Q: Which surface does this nanobody cover on its target, an Asp23/Gls24 family envelope stress response protein from Bacillota?

Target: MTIKYVNNLGKVTIDDSLITNIAVASVMQSYGVVGLASQSAKDGIYELLGVNNMQKGVQVRRLDNGTISINISLFLKYGVRIPVVCQNIIENVKYNVEKSLKVRVAEVNIFVQGINK

Starting nanobody: DVQLVESGGGLVQPGGSLRLSCAASGFTFSIESMGWFRQAPGKEREFIGAIIIKGRVIFYAVSEWGRFTISRDNSKNTLYLQMNSLRPEDTAVYYCAASTGLDDSDEEDYDYWGQGTLVTVSS

In silico complex, binder last:
Amino acid sequence: MTIKYVNNLGKVTIDDSLITNIAVASVMQSYGVVGLASQSAKDGIYELLGVNNMQKGVQVRRLDNGTISINISLFLKYGVRIPVVCQNIIENVKYNVEKSLKVRVAEVNIFVQGINK
Amino acid sequence: DVQLVESGGGLVQPGGSLRLSCAASGFTFSIESMGWFRQAPGKEREFIGAIIIKGRVIFYAVSEWGRFTISRDNSKNTLYLQMNSLRPEDTAVYYCAASTGLDDSDEEDYDYWGQGTLVTVSS
């Protein structure tokens, strides 16, 4: 999905990959995060993503009003307070994406697919 | 007050699927979290998963990874539990719970409970 805006110099296109990379960086710097995850095609179970595939754990979707929705699948460390950690991740991802780009993030949704032992 | 009513339980063969529903009514605006628990005969109630932070976060118990999916229909105030690849050990009464506070996997954090719906997985 590509987010676009227009200025005096012409059309500017913001690729989902740029949004995704900022989101990945924000997640990985957050306390309590083990890593990003995606569903295995083999058995449907979510697995941690390697460093070269972390973008697969983030999905960006454009909403009707021109804002974006970011869905994040991840693993957390055993013993963390899930609501506290996830609230912090939501706030950090929204802040970093909006600060770095001329986009508004309407929502960040987190799917905690596992707790790493 | 919040009232929770589970439905969708029943008898299913191993390998089958069921979708449980939990209808919330009353003062549902104040709900921060909803979760699913189950209790097999002779066992303690165990956490399955929850949707928290007014729907922004979904998480699951480690043992349920990949087979169970939690979702919500905000227009109907309904929480769902989709259960796939069911096994005889999934036989239990399944409970929906809700809370107005920040919650983890502890049943003591949940203020409101449904009556439960029985799921039986048997040949």

A: It covers a helix and a neighbouring strand, mainly through CDR2. With each chain numbered sequentially, not by an antibody scheme, the target's helix includes Ile82 to Gln87 and its strand Glu107 to Val112. All structures and effects on binding here are computed, not measured.

Q: What does G55L do in CDR2?

A: The modelled interface improves greatly, and this design becomes the parent sequence. Glycine only grazes the target's Asn109, whereas leucine rests against Pro83 and Gln87 on the helix. The pose also shifts: binder Arg56 meets target Asn109, and framework residues join in, Tyr60 forming a backbone hydrogen bond with target Val112 and Ser63 contacting target Phe75. The gain may reflect both the added nonpolar surface and this repositioning.

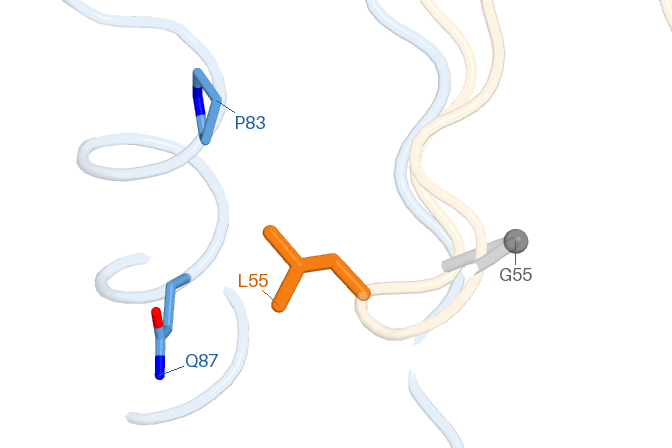
G55L by target Pro83 and Gln87, with the old binder laid onto the new pose, the old residue gray, the new orange and the target blue. The close-ups each come from a single predicted structure, whose polar contacts are dashed; only those that persist from model to model count as bonds in the text.

Q: And I52L, in the same loop?

A: It is predicted to be beneficial and is carried forward. Both isomers lie against target Pro83, but binder Leu55 now also reaches target Ile90. Leucine's different branching may help the loop settle along the helix.

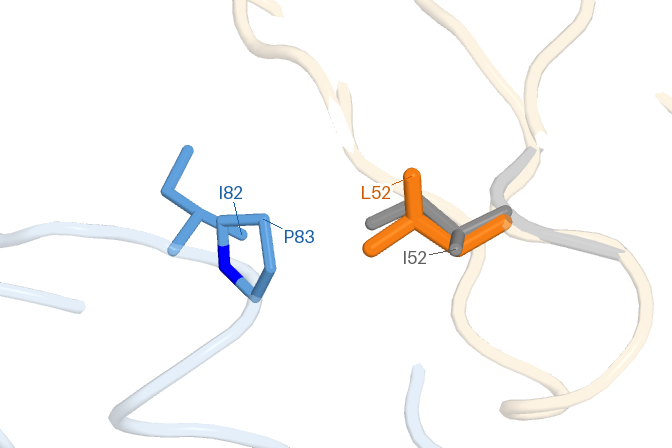
I52L beside target Ile82 and Pro83.

Q: How does V57L fare?

A: It scores far below the parent sequence. Valine sits between target Cys86 on the helix and Ile110 on the strand. The leucine design cannot be placed reliably, so crowding by the extra carbon is only a guess.

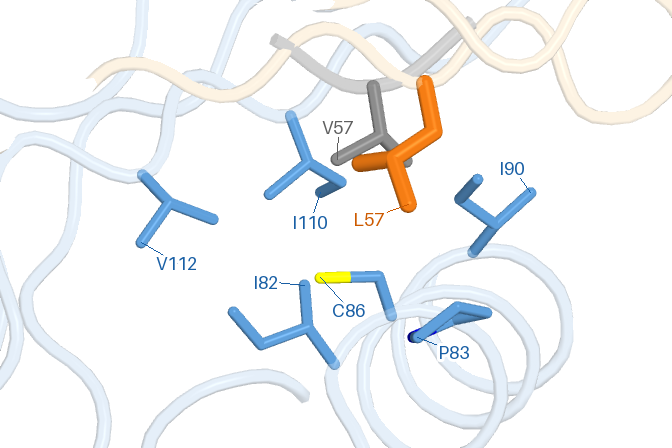
V57L among target Ile82, Pro83, Cys86, Ile90, Ile110 and Val112.

Q: What about R56I?

A: This mutation is predicted to be severely damaging. Arginine lies along the target strand, making a salt bridge with Glu107, a hydrogen bond to Asn109 and a backbone bond with Ile110. No dependable pose emerges with isoleucine, whose side chain could supply neither the charge nor a hydrogen bond.

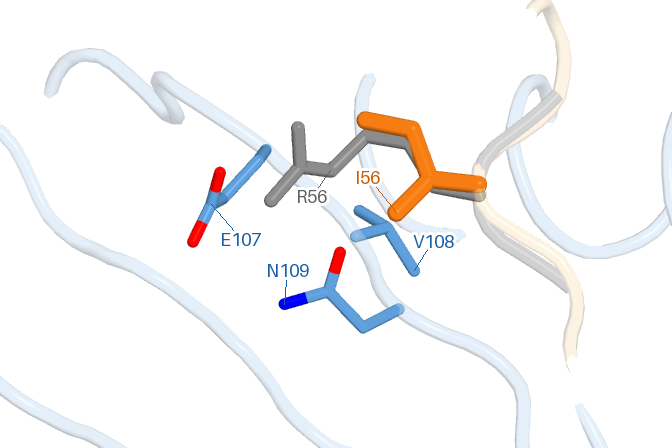
R56I near target Glu107, Val108 and Asn109.

Q: What happens with L55T?

A: The modelled interface deteriorates sharply. Leucine covers target Pro83, Gln87 and Ile90, while the shorter, more polar threonine merely brushes the last two. Binder Arg56 also loses its packing against target Glu107 and its backbone bond to Ile110, and binder Asp104 leaves target Ile82, suggesting that Leu55 steadies the wider interface.

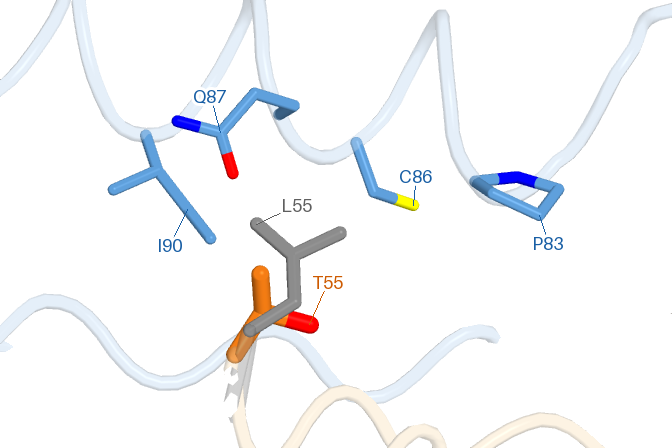
L55T facing target Pro83, Cys86, Gln87 and Ile90.

Q: And I58A, further along CDR2?

A: It is predicted to be strongly deleterious. Alanine keeps isoleucine's backbone bonds to target Ile110 and Val112 and still touches Phe111, though binder Asp104 loses target Ile82. A methyl group probably buries much less of the aromatic ring.

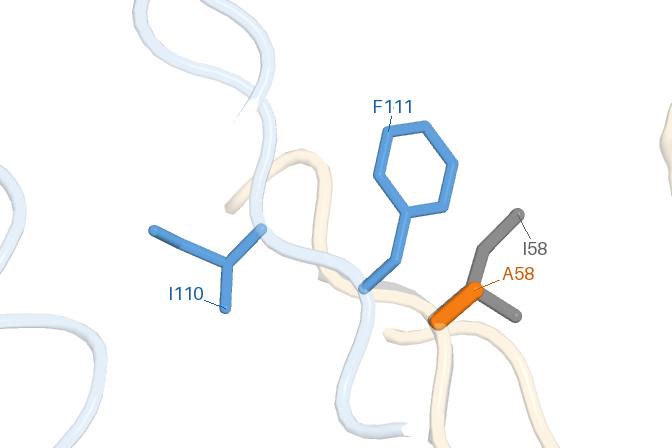
I58A beside target Ile110 and Phe111.

Q: How does I58W compare?

A: It is predicted to be neutral, so the parent sequence keeps isoleucine. Tryptophan preserves the backbone bonds and the contact with target Phe111, and extends to Asn109. There seems to be room for a large ring, but no clear reward.

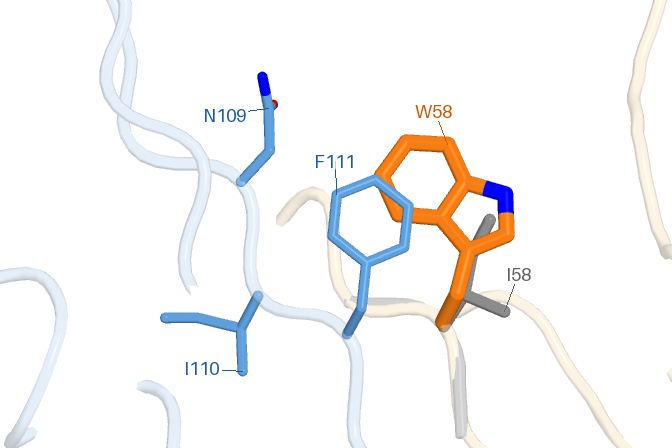
I58W alongside target Asn109, Ile110 and Phe111.

Q: Turning to CDR3, what does D104W do?

A: That design scores far below the parent sequence. Both side chains contact target Ile82. Binder Phe59 gains target Ile115, but binder Leu55 loses target Ile90. The bulky ring may disturb the fit along the helix, although these changes hardly explain so large a drop.

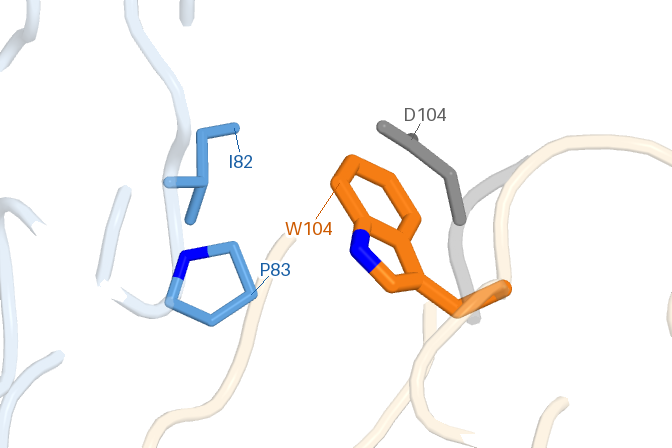
D104W by target Ile82 and Pro83, with the old binder laid onto the new pose.

Q: Back in CDR2, what about L52A?

A: It is predicted to be highly damaging. Leucine leans on target Pro83, whereas alanine makes no consistent target contact, presumably being too short. A new hydrogen bond from binder Asp104 to the backbone of target Ile82 does not compensate.

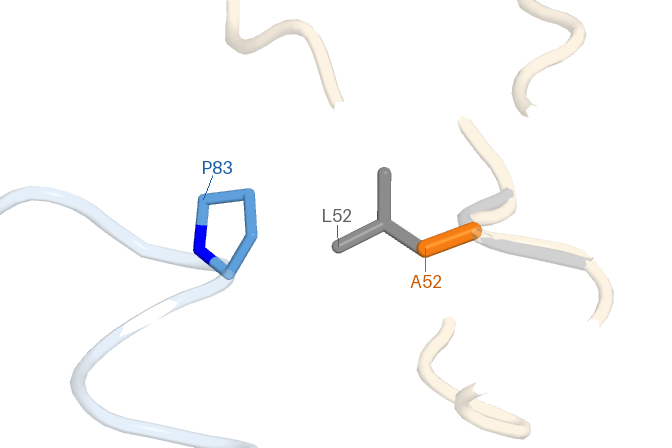
L52A near target Pro83.

Q: What is the effect of F59W?

A: It is predicted to be tolerated, with no clear gain, so Phe59 stays. Either ring spans target Ile82 and Val112, linking helix and strand. Binder Leu55 and Asp104 lose their respective contacts with target Ile90 and Ile82, so such losses do not always signal a penalty.

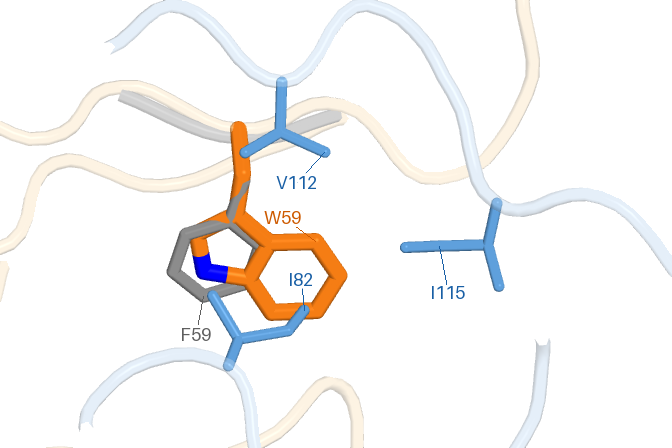
F59W among target Ile82, Val112 and Ile115.

Q: And L102K, in CDR3?

A: The modelled interface deteriorates. Lysine still lies against target Pro83, as leucine does, so no lost contact explains it. A charged group is probably less suited to the surroundings of that nonpolar ring.

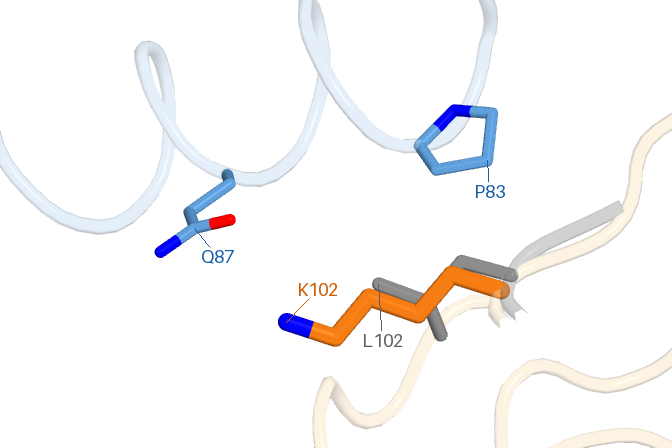
L102K beside target Pro83 and Gln87.

Q: Where does L52N land?

A: It scores far below the parent sequence. Asparagine is close to leucine in size, yet only skims target Pro83. Taken with alanine, this suggests that the position needs both reach and nonpolar character.

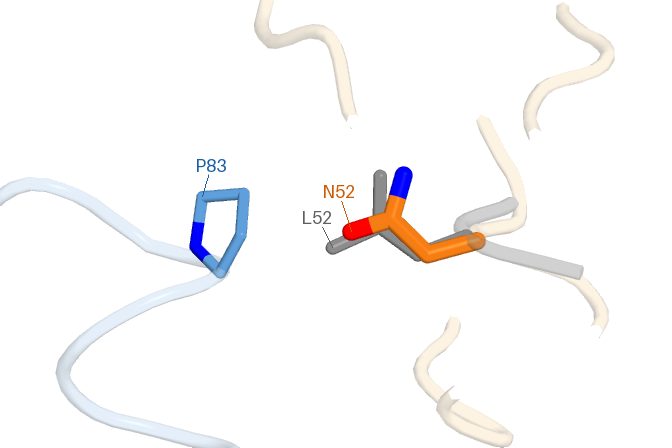
L52N next to target Pro83.

Q: What does L55K give?

A: It is predicted to be strongly deleterious. Lysine gives up leucine's contact with target Pro83 and scarcely meets Gln87 and Ile90. Length alone appears insufficient, as this helix face seems to prefer an uncharged, hydrophobic partner.

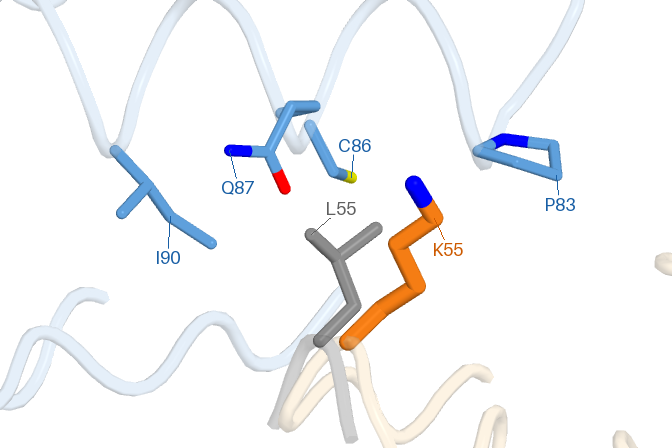
L55K opposite target Pro83, Cys86, Gln87 and Ile90.

Q: How about I58R?

A: This design scores below the parent sequence, despite retaining the backbone bonds and the contact with target Phe111. Arginine's long stem may cover the ring better than alanine does, while its charge makes it less suitable than isoleucine or tryptophan.

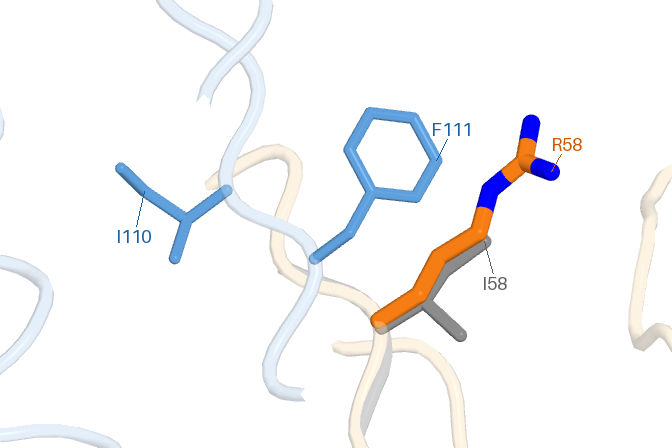
I58R by target Ile110 and Phe111.

Q: What does D103V do in CDR3?

A: It is predicted to be advantageous and joins the parent sequence. Valine, like aspartate, only grazes target Pro83, but the neighbouring binder Asp104 gains a hydrogen bond to the backbone of target Ile82. The benefit may be indirect, with one less charge in this acidic loop letting Asp104 sit differently.

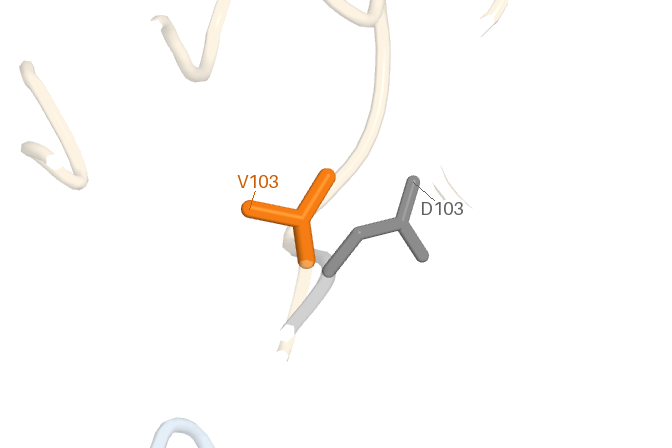
D103V, with no target residue close enough to be drawn.

Q: And R56G, in CDR2?

A: The modelled interface deteriorates greatly. Glycine keeps the backbone bond to target Ile110 but forfeits arginine's interactions with Glu107 and Asn109, and binder Leu55 slips off target Pro83. Together with R56I, this implies that the side chain matters beyond the backbone pairing.

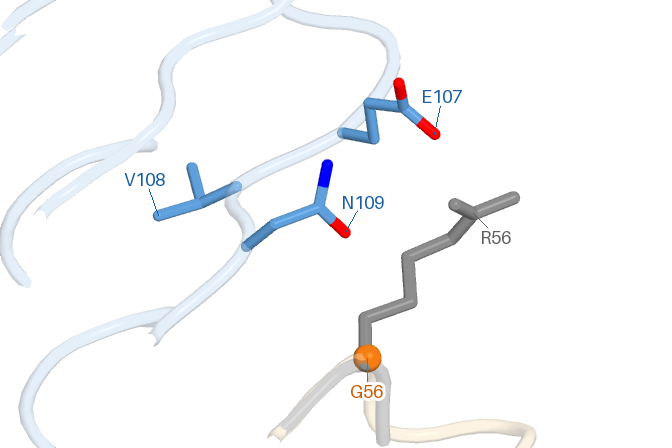
R56G near target Glu107, Val108 and Asn109.

Q: Which design is best overall?

A: G55L+I52L+D103V, which scores far above the starting nanobody and has a confidently predicted interface.

Its sequence: DVQLVESGGGLVQPGGSLRLSCAASGFTFSIESMGWFRQAPGKEREFIGAILIKLRVIFYAVSEWGRFTISRDNSKNTLYLQMNSLRPEDTAVYYCAASTGLVDSDEEDYDYWGQGTLVTVSS

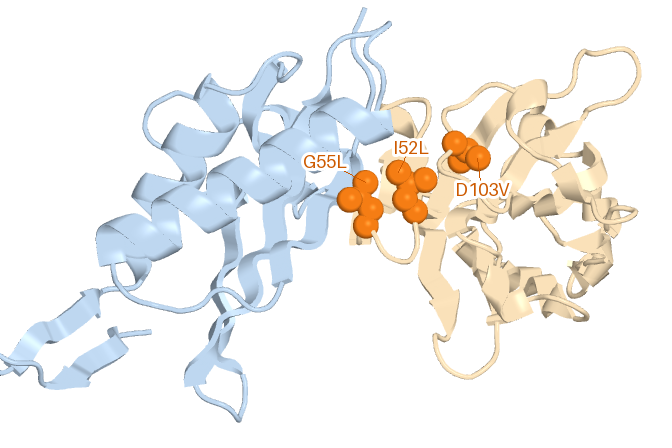
The whole final complex, with the target pale blue, the binder pale orange and the side chains that differ from the start as orange spheres.

Q: What does this target want from a binder?

A: The predictions favor a binder that pairs its backbone with the target strand at Ile110 and Val112 while laying nonpolar side chains over the helix. On the helix side, that means leucines at binder positions 52, 55 and 102 around target Pro83, with a compact Val57 and an aromatic residue at 59 bridging to the strand. Along the strand, they favor binder Arg56 for target Glu107 and Asn109, and a sizeable hydrophobic residue at 58 for target Phe111. In CDR3, they prefer Val103 beside Asp104.

They disfavor small or polar residues at binder positions 52 and 55, leucine at 57, losing Arg56, alanine at 58, positive charge at 58 or 102, and tryptophan at 104.